Binder design against a cytidyltransferase-like domain-containing protein

Target, cytidyltransferase-like domain-containing protein: MEKTWKKACEKKVCPPDQIESFVAGIRQAGKTIATLNGSFDLLHAGHLQILFEASQVGDCLIVALNTDRSIQAYKNPLRPIISLEYRIEMMAALEFVYAVTWFDETDPRSILSKIKPDVHVNGSEYGLNCIEADIVKAHGGRIHIVDLVPGLSTSQIVQKVAAIH

Starting minibinder: QTNYERAKRLAEFQMRALKAIVQRVLDDIEASGGDPEETERRRQALLEIFGEIDDSFARILEFLRAQQ

Structure prediction before any mutation:
Amino acid sequence: MEKTWKKACEKKVCPPDQIESFVAGIRQAGKTIATLNGSFDLLHAGHLQILFEASQVGDCLIVALNTDRSIQAYKNPLRPIISLEYRIEMMAALEFVYAVTWFDETDPRSILSKIKPDVHVNGSEYGLNCIEADIVKAHGGRIHIVDLVPGLSTSQIVQKVAAIH
Amino acid sequence: QTNYERAKRLAEFQMRALKAIVQRVLDDIEASGGDPEETERRRQALLEIFGEIDDSFARILEFLRAQQ
Repeated sequence: MEKTWKKACEKKVCPPDQIESFVAGIRQAGKTIATLNGSFDLLHAGHLQILFEASQVGDCLIVALNTDRSIQAYKNPLRPIISLEYRIEMMAALEFVYAVTWFDETDPRSILSKIKPDVHVNGSEYGLNCIEADIVKAHGGRIHIVDLVPGLSTSQIVQKVAAIH
Repeated sequence: QTNYERAKRLAEFQMRALKAIVQRVLDDIEASGGDPEETERRRQALLEIFGEIDDSFARILEFLRAQQ
């Protein structure tokens, strides 16, 4: 049981230095690529909604995760609460996620220039003018916006705990 | 094991990790010896957060079940 699970997760896990070769195989099979990037630290139902909808706008959804170092360098030294290895396992366990990769940079533009997705997905809070829009469009892709009912809020939980402590 | 069962176990792990963090903050507040009225207010706020964690986990399970 555990060996079968681990092997299934490994097939879906693609390190960033192998992602160009990986996506070339997808394109040779005539399939389109959707991407969604984020920390996905402290998963909630809103994340699951955007991930599922992202899986519907292309044949293969690739999730690009911020590494622990990326999160700490850009945002907050107290995050992530959930390590990259666990976040990779969580994304890989979702049936509608085709593959998982990661990036060390503070933004996803480098990994997106390697993937060159047909559709890059964002939540409505970022809009069509997100930081990655130009690089996605430069490679012929488009931005797709998902209207979320936000999961209450992993951000709210963390903020509340910090305010009390 | 199915993808659902694996995702469920990983979500349970996250829930327990969050609860452990909240419990540690609660223990710190109770050990501090501060004003009793303020300590009780902070305790009640933390207990509400335990409920929010449970609610978040329940919504995750609801989503995962619907996708089977």

Every structure and effect reported here came from a computer prediction of the interface, not from measurement.

Trial 1 made Q67V near the end of binder helix 2, where the glutamine lay against target F52. The predicted interaction gained strength over the starting design. The valine touched both F52 and F96 of the target, and a nonpolar side chain probably suited these aromatic rings better than an amide. The edit was kept.

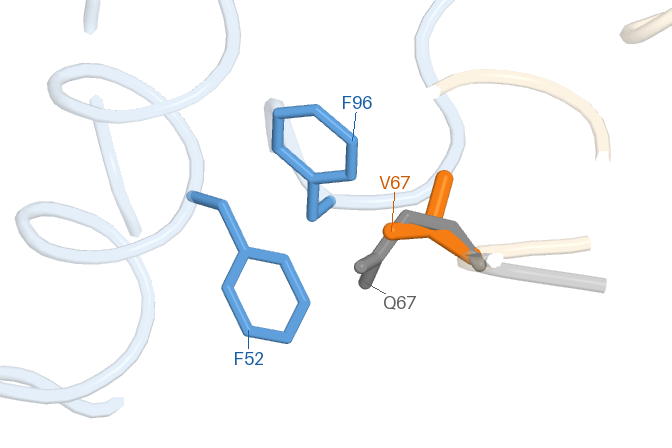
Q67V beside target F52 and F96, with the old side chain gray, the new one orange and target residues blue. Here and below, any dashes link polar atoms that lie close in one sampled model; some don't hold up in repeat predictions, and the text doesn't count them.

Trial 2 made I60K in helix 2, replacing an isoleucine that rested on target H44 and L48. Predicted affinity stood far below that of the best design so far. The variant could not be placed reliably, perhaps because a charge is costly to bury there. I60 stayed.

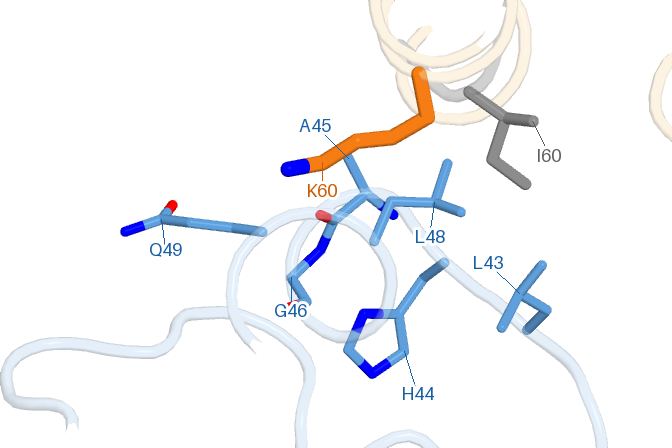
I60K laid onto the earlier design's pose, near target H44 and L48.

Trial 3 made I60M, replacing the same isoleucine against target H44 and L48. The variant was predicted to bind about equally well. Methionine kept both contacts and reached target L43, suggesting that nonpolar character mattered more here than exact shape. The edit was not carried forward.

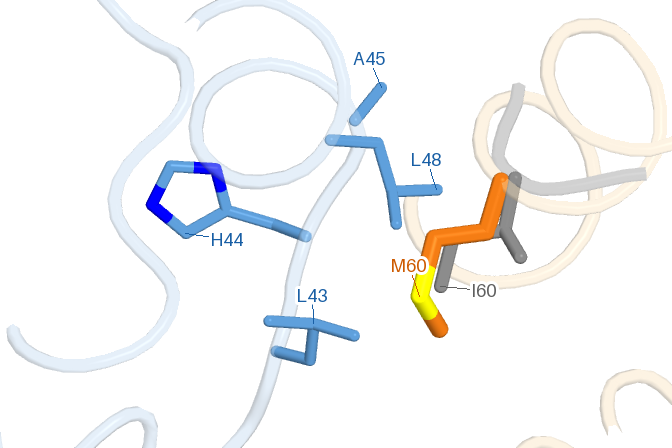
I60M with target L43, H44 and L48.

Trial 4 made N3L/R6M/L46F/F63Y. In helix 1, N3 grazed target W5, A93 and E95, while R6 lay on W5 and A93 and formed a salt bridge with E89. In helix 2, L46 met target V161 and I164, and F63 met target L48, Q49, F52 and F96. The edits were predicted to leave the binder far less able to bind, and were dropped. No dependable pose emerged. Losing the salt bridge or crowding the packed sites could have contributed, but no edit was isolated.

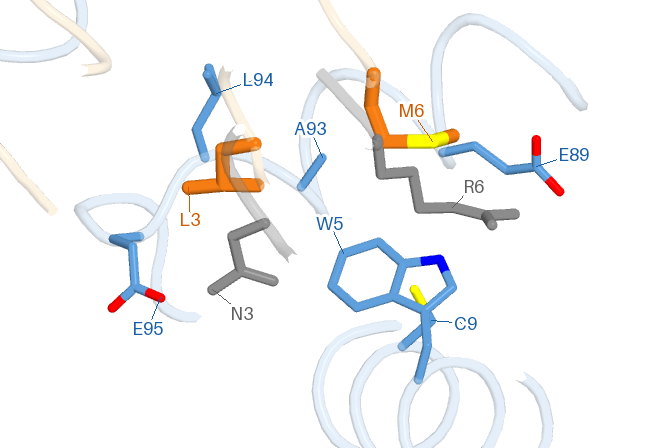
R6M and N3L laid onto the earlier design's pose, near target W5, E89, A93 and E95.

Trial 5 made L64V in helix 2, where the leucine only brushed target L48 and L94. For modelled binding, the edit was strongly detrimental, and the complex had no trustworthy arrangement. Such light contacts did not explain the loss, although valine's shorter reach and lower helix preference might have mattered. L64 stayed.

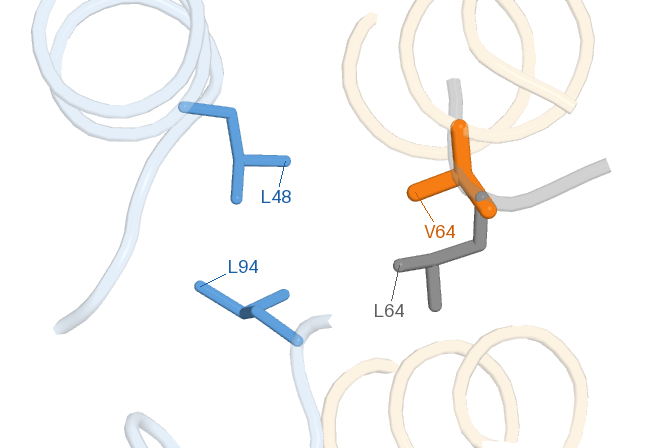
L64V with target L48 and L94.

Trial 6 made L10Q in helix 1, where the leucine sat against target E89 and M90. Computationally, the variant bound unfavorably compared with the best design so far. Glutamine touched the same residues, but binder R6 lost target A93 and binder F13 lost target I82. A polar amide was probably a poorer partner for the target's methionine. The edit was dropped.

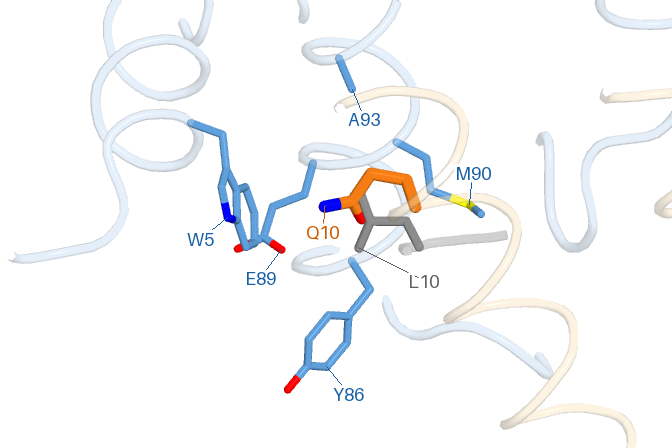
L10Q with target E89, M90 and A93.

Trial 7 made Q14N in helix 1. The glutamine nestled against target L42, L43 and I82 and hydrogen-bonded to the L43 backbone. The predicted interaction lost much of its strength, and the binder's placement became uncertain. Asparagine carries the same amide on a shorter chain, which may have put that backbone out of reach. Q14 stayed.

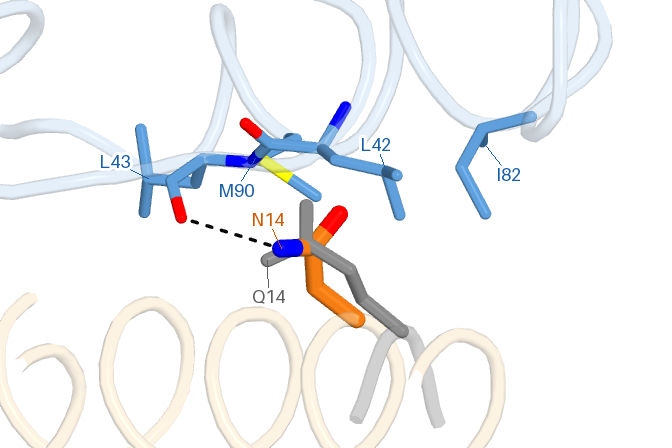
Q14N with target L42, L43 and I82.

Trial 8 made L10M/E37A/A45Q/R59E. Binder L10 touched target E89 and M90. In helix 2, E37 had no consistent partner, A45 met target I164, and R59 grazed target A45. Predicted affinity stood above that of the best design so far. M10 and Q45 kept their predecessors' partners, A37 still had none, and E59 hydrogen-bonded to the backbone of target L152. That bond may have helped, but credit could not be assigned to one edit. All four were kept.

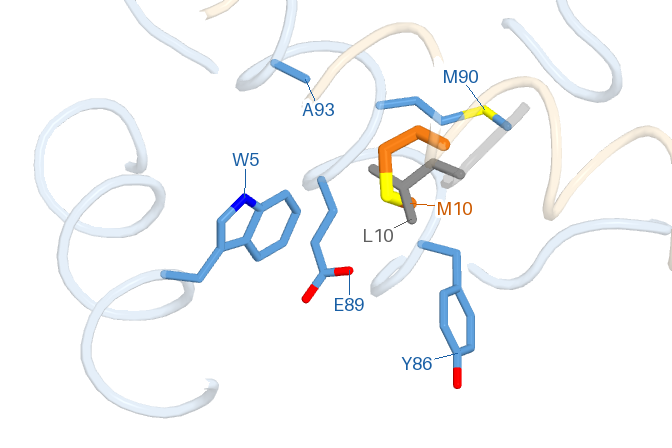
L10M with target Y86, E89 and M90.

Trial 9 made E59Y, replacing the glutamate bonded to the backbone of target L152. The variant was predicted to bind far worse. Tyrosine lay on target A45 instead, and binder L18 gained contact with target L42. The missing bond probably contributed, but the earlier arginine had lacked it too, so the bulky ring may also have fitted poorly. E59 stayed.

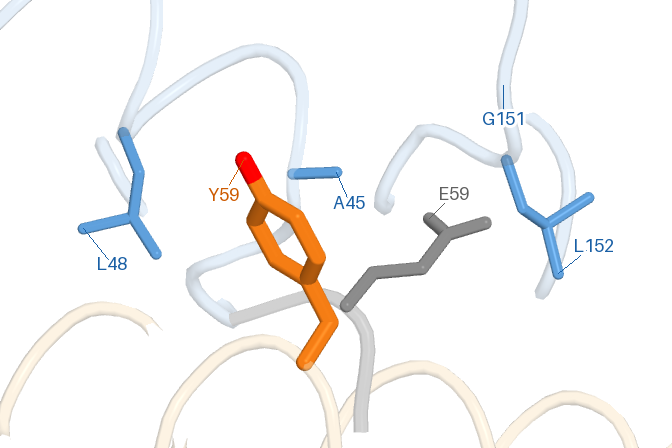
E59Y with target A45 and L152.

Trial 10 made M10Y/V22I/L46W/S56M. In helix 1, M10 touched target E89 and M90, and V22 skimmed target V161. In helix 2, L46 met target I164 and S56 met target L152. The edits were expected to leave the binder much less able to bind, and were dropped. No reliable complex was found. Every replacement was larger, so crowding was plausible, though its location was unknown.

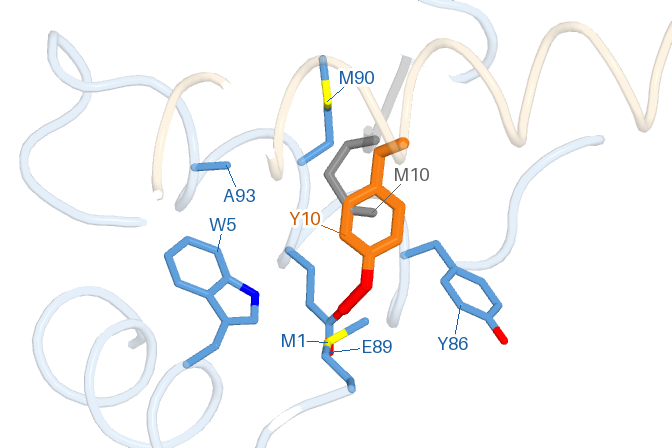
M10Y with target Y86, E89 and M90.

Trial 11 made R6G in helix 1, where the arginine lay along target W5 and A93. As far as predicted binding went, the edit was detrimental. Glycine made only faint contact with those residues. The likely cost was the packing supplied by arginine's long side chain, and glycine may also have loosened the helix. R6 stayed.

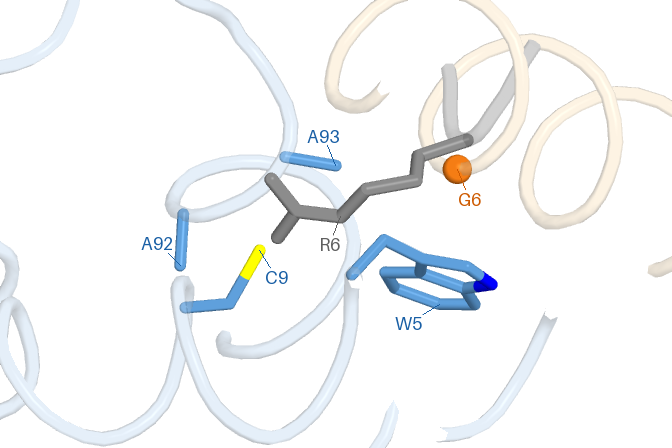
R6G with target W5 and A93.

Trial 12 made Q14L, replacing the glutamine that touched target L42, L43 and I82 and bonded to the L43 backbone. Computationally, the variant bound very unfavorably compared with the best design so far, with no settled pose. Leucine's side chain cannot hydrogen-bond. Together with Q14N, this suggested that the site needed both the amide and its reach. The edit was dropped.

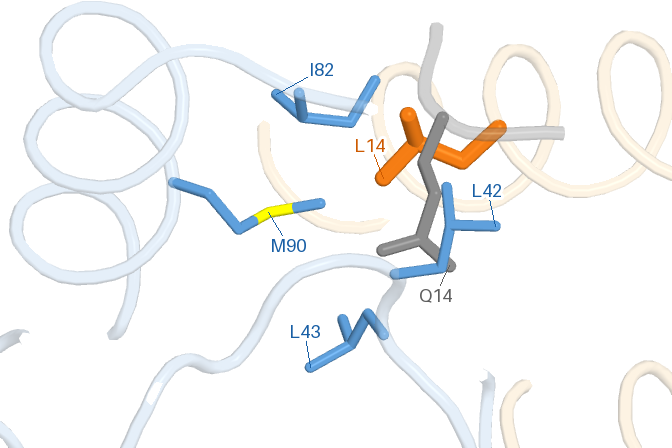
Q14L with target L42, L43 and I82.

Trial 13 made Q1Y/F13Y/D55P/F63W. The binder's terminal Q1 touched target W5, and F13 in helix 1 touched target Y86. In helix 2, D55 met target L152, and F63 met target L48, Q49, F52 and F96. The modelled interaction weakened greatly, and no credible placement remained. Proline could have disrupted helix 2, or tryptophan could have overfilled the site of binder F63, but the effects were inseparable. None was kept.

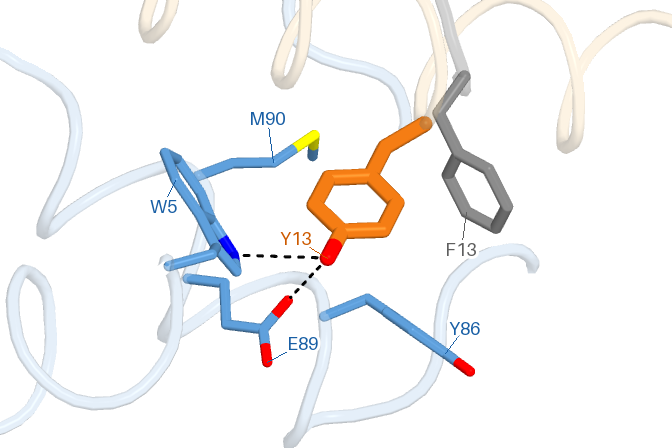
F13Y with target Y86, E89 and M90.

Trial 14 made I21H/L46W/I53Y/E59V. I21 in helix 1 rested on target I81. In helix 2, L46 and I53 met target I164 and I157 respectively, and E59 bonded to the target L152 backbone. Predicted affinity fell far below that of the best design so far, and the pose was unresolved. Putting rings into aliphatic contacts and removing the hydrogen bond were both possible causes. The edits were dropped.

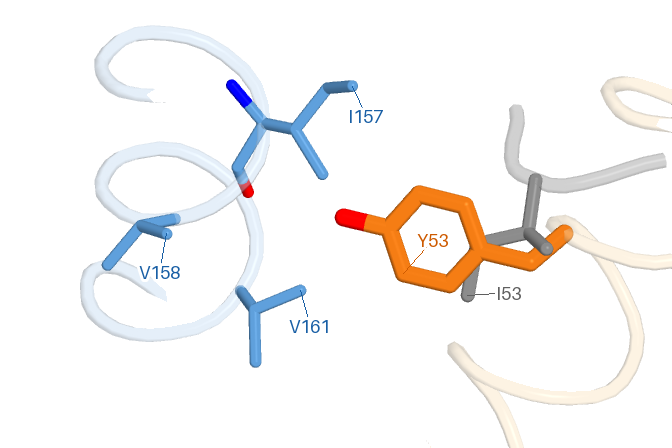
I53Y with target I157, V158 and V161.

Trial 15 made N3Y at the start of helix 1, where the asparagine touched target E95. The variant was predicted to bind better. Tyrosine spread over target W5, A93 and E95, its ring probably covering surface that asparagine could hardly reach. At the binder's other end, Q68 gained contact with target E95 and hydrogen bonds to the A93 and E95 backbones, so some benefit may have been indirect. The edit was kept.

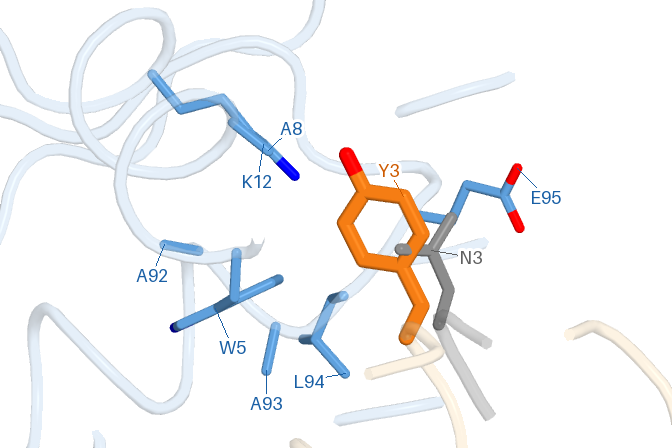
N3Y with target W5, A93 and E95.

Trial 16 made Q14L on the design now carrying Y3. The glutamine still met target L42, L43 and I82 and bonded to the L43 backbone. The edit was predicted to leave the binder far less able to bind, again without a dependable pose. The added contacts at the binder's ends apparently could not compensate for losing this amide. Q14 stayed.

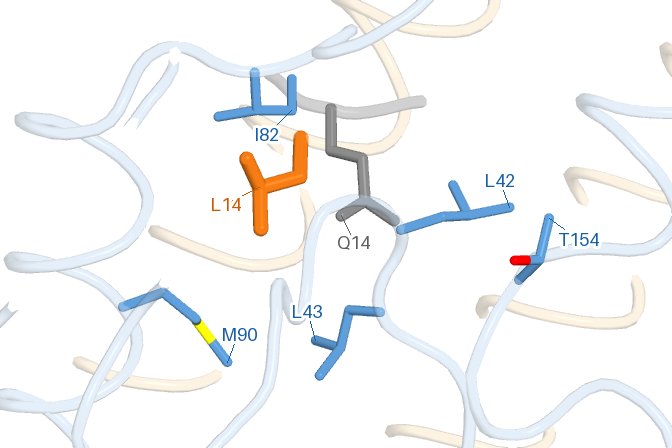
Q14L with target L42, L43, I82 and M90.

Trial 17 made Y3H/M10L/Q45E/I49V. Binder Y3 covered target W5, A93 and E95, and M10 touched target Y86, E89 and M90. In helix 2, Q45 met target I164, and I49 met target K160 and V161. For computed binding, the combination was detrimental. H3 bonded to the target A93 backbone but lost W5, L10 lacked the target Y86 contact, and E45 and V49 kept the same partners. Binder A7 also lost target A93, and Q68 lost its backbone bonds. Reduced packing around helix 1 was a plausible cause, though no edit could be singled out. All were dropped.

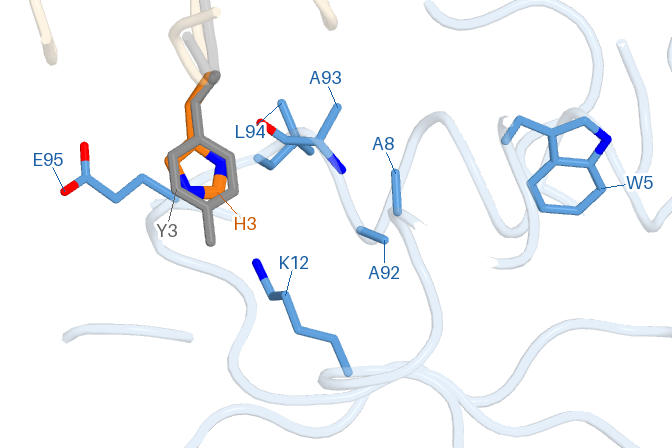
Y3H with target W5, A93 and E95.

Trial 18 made A17F in helix 1, where the alanine lightly touched target I81 and I82. Computationally, the variant bound comparably to the best design so far. The ring settled on target I81, but binder F13 lost target I82, and Q68 lost its bonds to target A93 and E95. Gains and losses may have cancelled. A17 stayed.

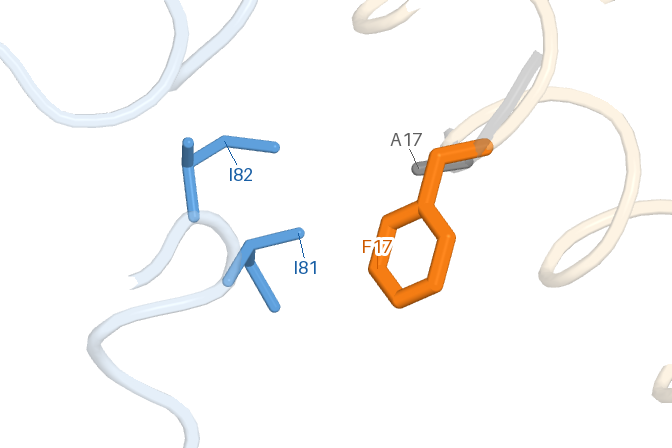
A17F with target I81 and I82.

Trial 19 made A7R in helix 1, where the alanine sat against target A93. The predicted interaction lost a great deal of strength. Arginine touched target A93 and L94, while binder Q14 lost target I82 and Q68 lost its backbone bonds. The long, charged side chain probably disturbed a close fit that suited a methyl group. The edit was dropped.

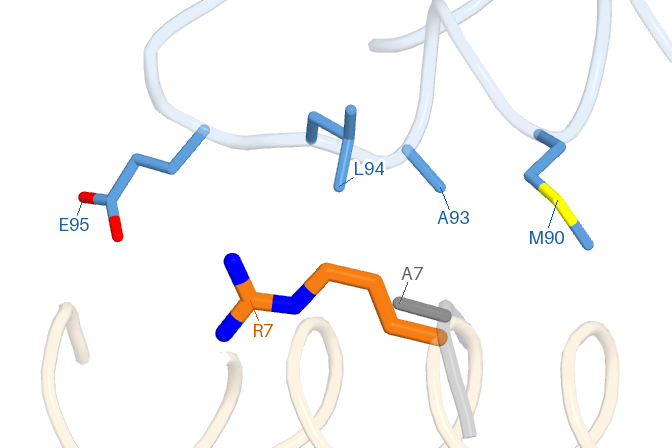
A7R with target A93 and L94.

The best design overall came from trial 15. It carried N3Y/L10M/E37A/A45Q/R59E/Q67V and was predicted to bind far better than the starting design, with a confidently modelled interface.

Final sequence: QTYYERAKRMAEFQMRALKAIVQRVLDDIEASGGDPAETERRRQQLLEIFGEIDDSFAEILEFLRAVQ

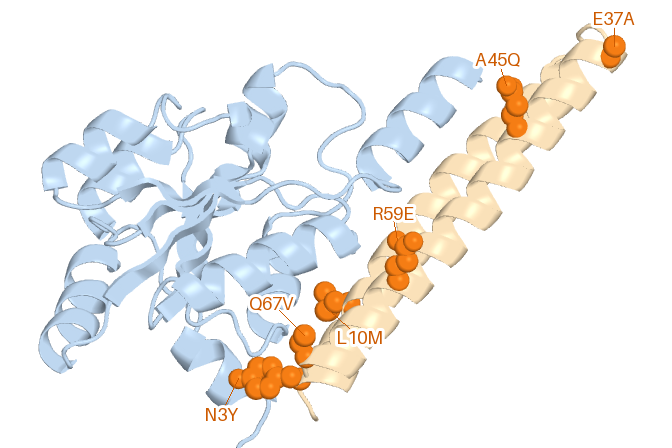
The whole final complex, with the target pale blue, the binder pale orange and side chains that differ from the start as orange spheres.

On binder helix 1, the predictions favored glutamine at position 14, bonded to the target L43 backbone, over either a shorter amide or leucine. They favored tyrosine at 3 across target W5, A93 and E95, arginine at 6 beside target W5, A93 and E89, and a small residue at 7. Position 10 suited a nonpolar chain against target M90, though methionine's advantage over leucine was never isolated.

On helix 2, they favored nonpolar side chains against target L48, F52 and F96: isoleucine or methionine at 60, leucine at 64 and valine at 67. Glutamate was preferred to tyrosine at 59, although its bond to target L152 was not among the final contacts. Binder F13 and F63 supplied aromatic packing, I21 met target I81, and V25, L46 and I49 covered the target's V161 and I164 patch, flanked by binder D28 bonding to target H165 and binder E52 pairing with target K160. None of these was tested alone.

The predictions argued against positive charge at binder positions 7 and 60, an amide at 10, glycine at 6, valine at 64, and enlarging several interface residues at once. Reaching more of the target was not enough by itself: the favored designs added nonpolar packing while keeping the Q14 hydrogen bond and the close fit around target A93.